The target was an OmpR/PhoB-type domain-containing protein from an unclassified Streptomyces.

Target sequence: MTRIPLTPTHWHLVEVLVRNSGRLVSRQQLLEEVWGPSRTTPGHYLRVCMAQLRRKLETDPARPRHFVTAPGKGYRFDP

Starting nanobody, numbered sequentially along the chain: QVQLVESGGGLVQAGDSLRLSCAASGLTISDSVMYWFRQAPGREREFVASIVLSGATTYGTDSVKGRFAISRDNAKNTMYLQMNSLKPEDTAVYYCAAYSLSRHLPLSLYWGQGTQVTVSS

A model of the two together, with the target as the first chain:
Amino acid sequence: MTRIPLTPTHWHLVEVLVRNSGRLVSRQQLLEEVWGPSRTTPGHYLRVCMAQLRRKLETDPARPRHFVTAPGKGYRFDP
Amino acid sequence: QVQLVESGGGLVQAGDSLRLSCAASGLTISDSVMYWFRQAPGREREFVASIVLSGATTYGTDSVKGRFAISRDNAKNTMYLQMNSLKPEDTAVYYCAAYSLSRHLPLSLYWGQGTQVTVSS
């Protein structure tokens, strides 16, 4: 396998975060863009998906360099 | 070494069409999230369109969505942006970018050098 396996949800998260590289993306925006505006998904589900992404894409998921949390606000992709 | 090379820009009249190409080497576009961005003079770089590994596409605004179409040819390792019904406000340098998910490359966002599109009224 020549590529890192991601779920469709993880692809969408990566697309949104990388598109906004260097800029904060709010929890609300991520929930709307990835799960849709009529979502019933609880906000903690985003946190779980981000942890899963870090496990796959970060050298050290506990100390992320690229998929960074802005506490109480959202997430950011740093290249 | 990764290289993204845009082509197909130029000077056109309002209402014309152009097709931009982004030829990739050193990465495989089918393993990447591929983007088009643009930057007009005095403005911040803005998102135009993206295509993810499944082929699903996203567009930056409704105006772009109705006129522009992102596509790719995996066999040629080339991404395209078809731009129809061009308007003077579409004048910008257009950049392709790639976020590669290949196990054989550093996880990074790669950029082309850009191609100028100028639309005269």

Every structure and binding outcome here was predicted by computation, and none was measured.

The first mutant carried Ser50→Arg in the binder's CDR2, and predicted binding was far down against the starting design. Ser50 had rested against the target's Glu15 and hydrogen-bonded to it. With arginine, no reliable binding arrangement emerged. Arginine can pair with glutamate, but it needs much more room than serine, and that room was probably lacking. The starting design was kept.

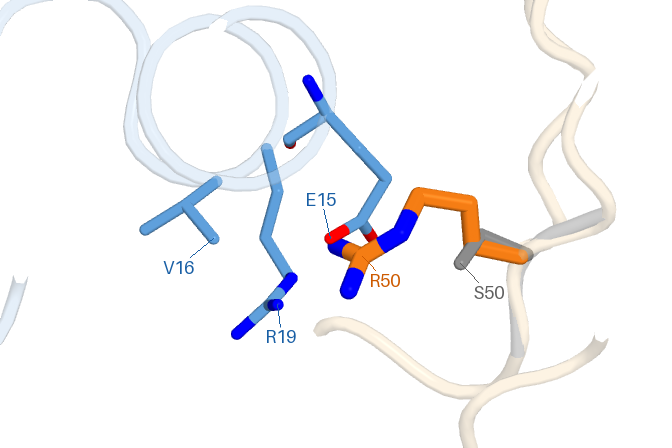
Ser50→Arg on the earlier design's pose, with the old side chain gray, the new one orange, and target residues Glu15, Val16 and Arg19 blue. These views use one predicted model apiece and draw its polar contacts as dashes; the text follows the consensus of the predictions, so the two can differ.

For the Leu101→Trp mutant, in CDR3, the expected strength of binding shrank sharply. Leu101 had lain against the target's Leu6 and Trp11, with a hydrogen bond between its backbone and that of target Ile4. The mutant could not be placed on the target with confidence and was dropped. Tryptophan suits nonpolar surroundings, so the size or shape of its double ring was the likelier obstacle.

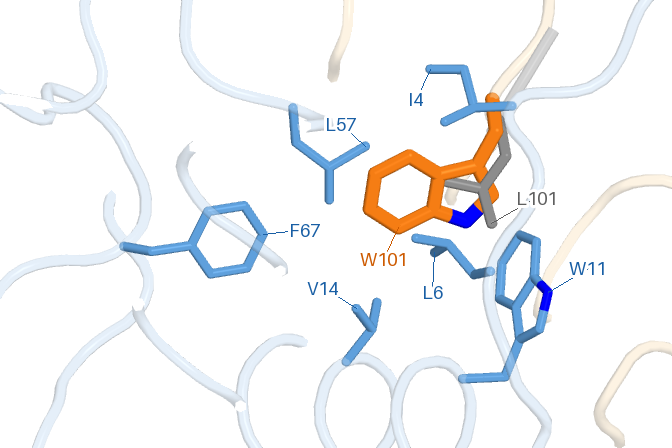
Leu101→Trp with target residues including Ile4, Leu6, Trp11 and Val14.

Next came Tyr35→Leu in CDR1. Relative to the starting design, the modelled affinity was raised. Tyr35 had touched the target's Glu15, Val18 and Arg19 and hydrogen-bonded to the Glu15 backbone. Leucine gave up Glu15 but kept the other two neighbours. A smaller aliphatic side chain may have fitted this stretch of helix well enough to outweigh the lost hydrogen bond. This mutant became the best design so far.

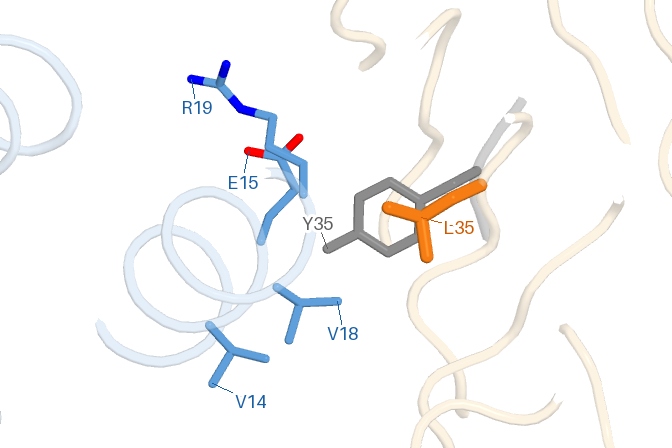
Tyr35→Leu beside target residues Val14, Glu15, Val18 and Arg19.

The Tyr99→Gly/Leu101→Gln mutant was compared with the best design so far, and its predicted binding was judged far worse. In CDR3, Tyr99 had covered the target's Val14, Val18 and Phe77, while Leu101 had met Leu6 and Trp11. No dependable complex was obtained. Removing one side chain and making the other polar plausibly left this hydrophobic surface without a partner, although the two effects could not be separated. Neither change was kept.

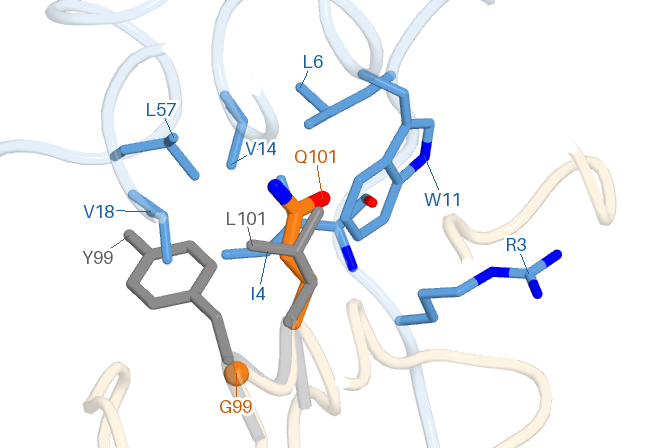
Tyr99→Gly/Leu101→Gln on the earlier pose, with target residues including Leu6, Trp11, Val14 and Val18.

The computed affinity of the Thr58→Ser/Tyr99→Trp mutant came out far behind that of the best design so far. In CDR2, Thr58 had only grazed the target's Glu15 and Arg19, whereas serine hydrogen-bonded to Glu15. Trp99 kept the tyrosine's partners and added target Leu57 and Phe67, and the binder's Leu107 reached target His66. However, the binder's Val33 and Ser50 no longer lay against Glu15. The larger ring may have made new contacts at the expense of the fit nearby. Both changes were set aside.

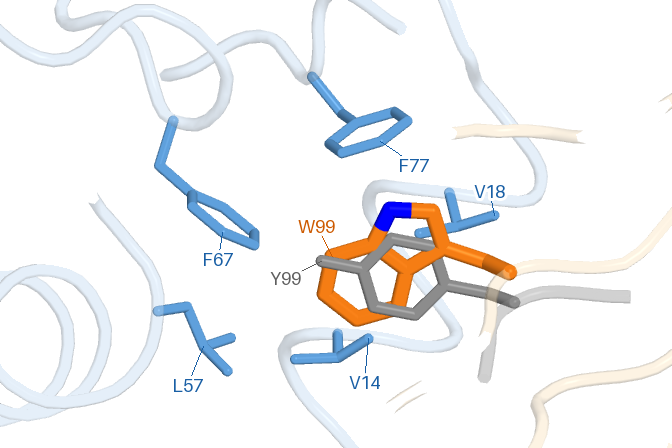
Tyr99→Trp among target residues Val14, Val18, Leu57, Phe67 and Phe77.

With Val33→Ile/Thr58→Ser on the binder, predicted binding went up. Val33, in CDR1, had touched the target's Trp11 and Glu15, and isoleucine, one carbon larger, also reached Val14. Ser58 stayed at the margin of target Glu15 and Arg19, as threonine had. Fuller nonpolar packing at position 33 was a reasonable explanation, though neither change was tested alone. Both were carried forward, joining Leu35.

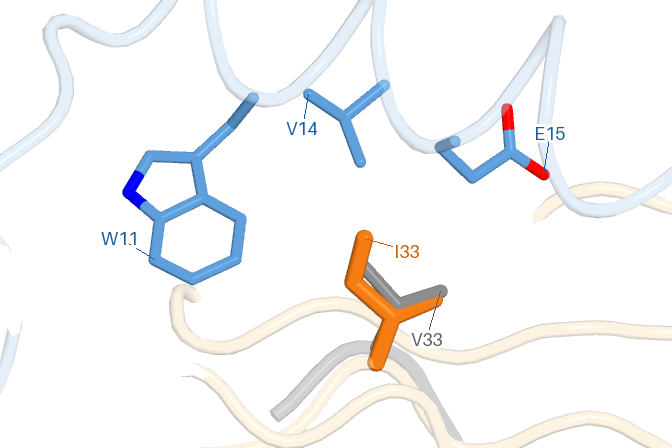
Val33→Ile beside target residues Trp11, Val14 and Glu15.

For the Ile33→Leu/Tyr99→Asn mutant, the modelled strength of binding shrank. Leu33 retained the isoleucine's contacts and added the target's Val18, but Asn99 held only Val18, losing Val14 and Phe77. Elsewhere, the binder's Leu101 gained target Leu57, and its Leu107 exchanged target Ile4 for His66. A short polar amide was probably a poor substitute for a ring on this nonpolar patch, though Leu33 may also have contributed. The pair was discarded.

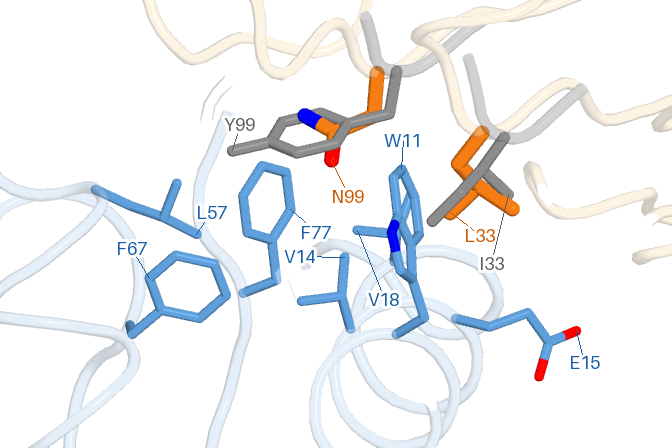
Ile33→Leu/Tyr99→Asn with target residues including Trp11, Val14, Val18 and Phe77.

Tyr99→Asp was then tried alone. Relative to the best design so far, the expected affinity was greatly lowered. The tyrosine had sat on the target's Val14, Val18 and Phe77, and with aspartate the binder found no convincing position. Burying a carboxylate among nonpolar groups strips away its water without supplying a partner, a cost that probably compounded the loss of the ring. Tyr99 stayed.

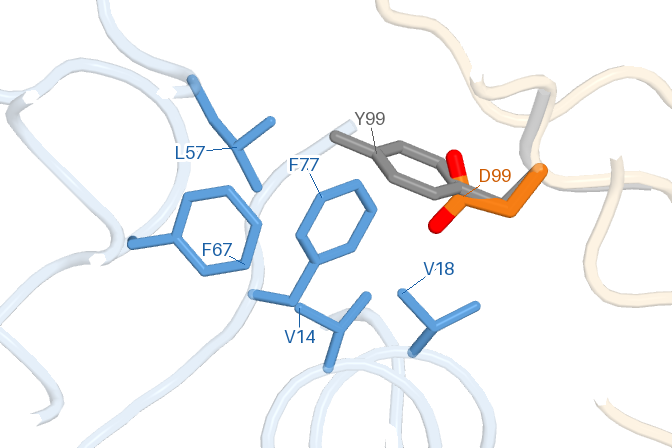
Tyr99→Asp on the earlier pose, with target residues including Val14, Val18 and Phe77.

The Ser58→Asp mutant was assessed against the best design so far, and its computed binding was judged much worse. Ser58 had made only glancing contact with the target's Glu15 and Arg19, yet the mutant gave no trustworthy complex. Repulsion from Glu15 may have outweighed any attraction to Arg19, since charges act even where side chains hardly meet. The change was rejected.

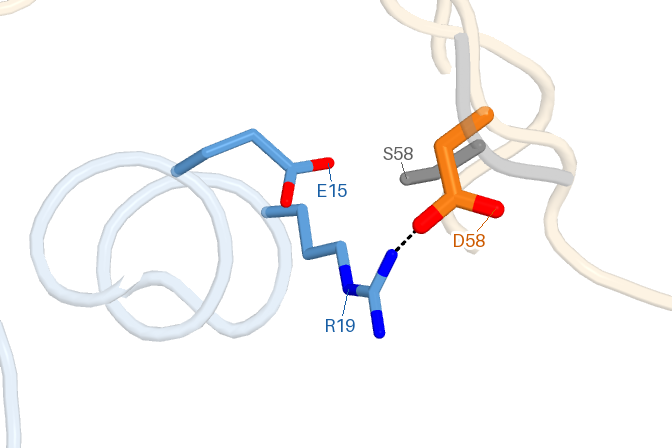
Ser58→Asp near target residues Glu15 and Arg19.

The predicted affinity of the Ser58→Gly/Leu107→Lys mutant came out about even with the best design so far. Leu107, in CDR3, had contacted the target's Ile4 and Leu57. Lysine instead ran along Lys56, Leu57 and Glu58, while the binder's Gly58 just brushed target Arg19. The whole binder shifted: its Ile33 left target Trp11, Val14 and Glu15 for Val18, and its framework residue Phe37 picked up target Ser21 and Pro79. Gains and losses apparently balanced, and the changes were not adopted.

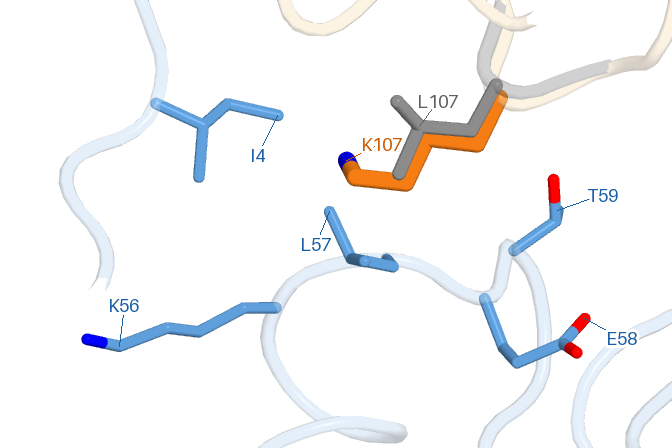
Leu107→Lys, with the old binder laid onto the new pose beside target residues including Lys56, Leu57 and Glu58.

Ser50→Thr on the binder sent modelled binding far down. Threonine retained a hydroxyl but made no consistent contact with the target, so the serine's hydrogen bond to Glu15 was gone. The binder's Ile33 also lost Glu15, and new contacts from Tyr99 to target Phe67 and from Leu109 to target Pro79 did not compensate. Together with the arginine result, this suggested a site too tight for even an added methyl group. Serine was retained.

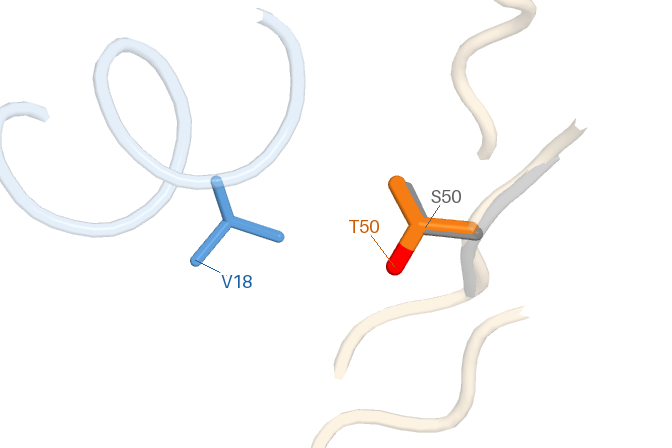
Ser50→Thr, with the old binder laid onto the new pose and target residue Val18 drawn.

For the His104→Ile mutant, the expected strength of binding persisted at about the same level. Both side chains, at this CDR3 position, touched only the target's Thr2, in a loop at the start of the chain. Because a polar ring and a branched hydrocarbon served about equally, this contact seemed to demand little specific chemistry. The best design so far kept its histidine.

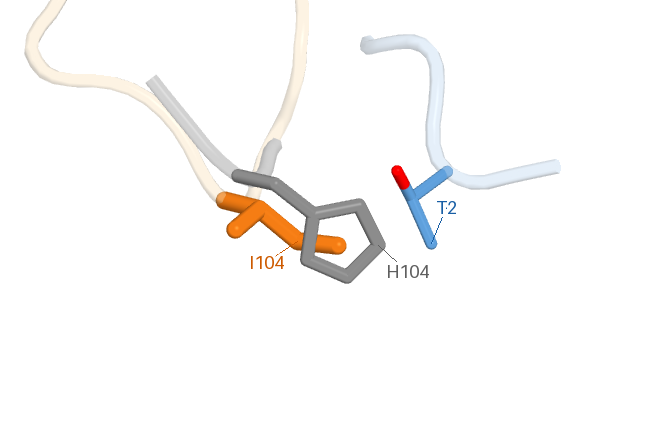
His104→Ile beside target residue Thr2.

The next mutant combined Leu53→Phe/Leu109→Phe. Relative to the best design so far, its computed affinity was steeply lowered. Leu53, in CDR2, had spanned the target's Arg3 and Trp11, but phenylalanine kept only Trp11. In CDR3, position 109 moved from target Val18 to His66, Phe77 and Pro79. The binder settled differently, making some new contacts while Ile33 lost target Glu15 and both Leu35 and Phe37 lost target Arg19. One or both rings may have levered it out of its seat on the helix, and neither was kept.

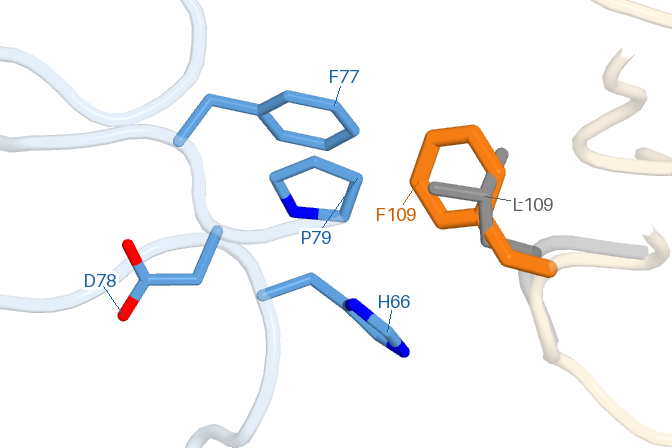
Leu109→Phe, with the old binder laid onto the new pose beside target residues His66, Phe77, Asp78 and Pro79.

When the Leu35→Ala mutant was weighed against the best design so far, its predicted binding was judged far worse. Leucine had leaned on the target's Val18 and Arg19, and with alanine the binder's placement became uncertain. A lone methyl group probably could not reach those residues. Since tyrosine had also fared worse than leucine, an intermediate size appeared to suit this position, and Leu35 remained.

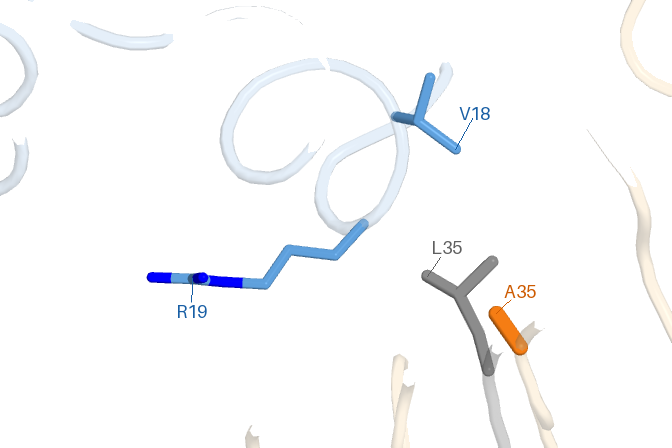
Leu35→Ala beside target residues Val18 and Arg19.

The modelled affinity of the Asp31→Pro/Val52→Ala mutant came out far behind the best design so far. Asp31, in CDR1, had formed a salt bridge with the target's Arg3, which proline still touched but could not match in charge. Val52, in CDR2, had pressed against target Glu15, whereas alanine made no lasting contact. The binder's Ser50 also lost its packing against Glu15, although Ser58 gained a hydrogen bond to target Arg19. Either the missing charge pair or the looser fit around Glu15 could have been responsible. Both changes were dropped.

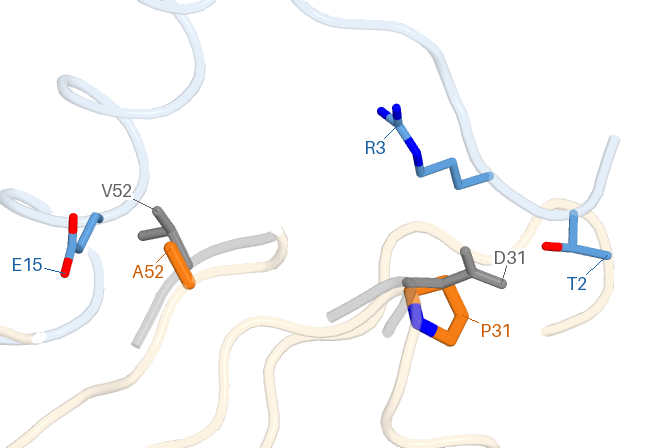
Asp31→Pro/Val52→Ala with target residues Thr2, Arg3 and Glu15.

With Leu101→Phe on the binder, predicted binding was up against the best design so far. Phenylalanine preserved the backbone hydrogen bond to the target's Ile4 and the contacts with Leu6 and Trp11, and it extended to Arg3, Val14 and Leu57. The binder's Ile33 lost target Trp11, and His104 lost target Thr2. A single flat ring seemed to fill this hydrophobic site better than leucine while avoiding the bulk of tryptophan. The change was carried forward.

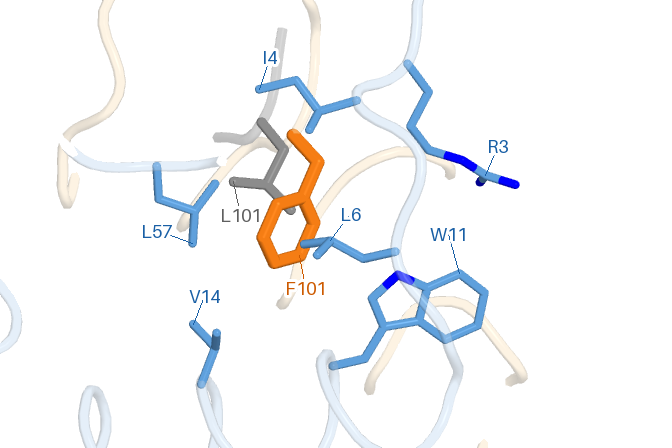
Leu101→Phe among target residues Arg3, Ile4, Leu6, Trp11, Val14 and Leu57.

For the Tyr99→Phe/Leu107→Tyr mutant, the computed strength of binding shrank. Phe99 still covered the target's Val14, Val18 and Phe77 and added Leu57 and Phe67. Tyr107 met target Ile4 and Leu57, just as leucine had, while the binder's Leu109 lost target Phe77. These contacts did not clearly explain the decline or show which change caused it. Neither was kept.

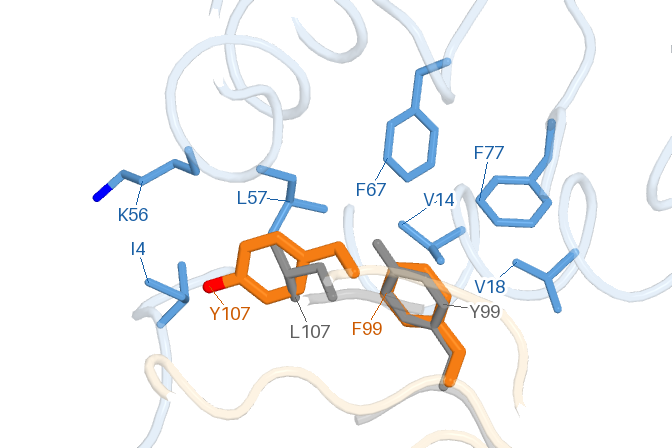
Tyr99→Phe/Leu107→Tyr with target residues including Ile4, Val18, Leu57 and Phe77.

The best design overall carried Val33→Ile/Tyr35→Leu/Thr58→Ser/Leu101→Phe. Its interface was modelled with confidence, and it was predicted to bind far better than the starting nanobody.

Final sequence: QVQLVESGGGLVQAGDSLRLSCAASGLTISDSIMLWFRQAPGREREFVASIVLSGATSYGTDSVKGRFAISRDNAKNTMYLQMNSLKPEDTAVYYCAAYSFSRHLPLSLYWGQGTQVTVSS

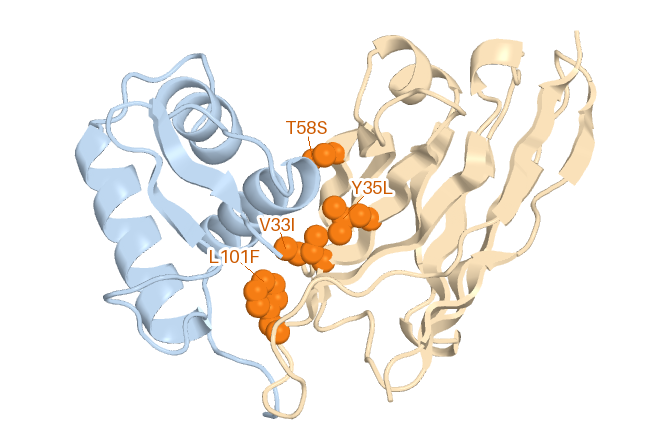
The whole final complex, with the target pale blue, the binder pale orange and the side chains that differ from the start as orange spheres.

Taken together, the predictions favored a binder that covered the target's nonpolar surface with side chains of closely matched size. Phe101 did best against target Leu6, Trp11, Val14 and Leu57, and Leu35 against Val18 and Arg19. Tyr99 covered target Val14, Val18 and Phe77, and every mutant that replaced it fell behind, although only aspartate was tested alone. Ile33, which arrived together with Ser58, and the leucines at 53, 107 and 109 extended this packing.

Around that core, the favored design kept a small Ser50 hydrogen-bonded to target Glu15, with Val52 alongside and an uncharged residue at 58. The binder's Asp31 and Glu44 formed salt bridges with target Arg3 and Arg23, respectively, and the backbones of Ser30, Phe101 and Arg103 held the target's loop from Thr2 to Ile4. Binder position 104 appeared more forgiving.

The predictions argued against enlarging Ser50, trimming Leu35 to alanine, placing tryptophan at 101, or introducing aspartate at 58 or 99. Paired changes also cast doubt on bulkier rings at 53, 99, 107 and 109, and on giving up Asp31 or Val52. Extra contacts alone were a poor guide, because several mutants that reached new parts of the target while loosening their hold around Glu15 were predicted to bind far worse.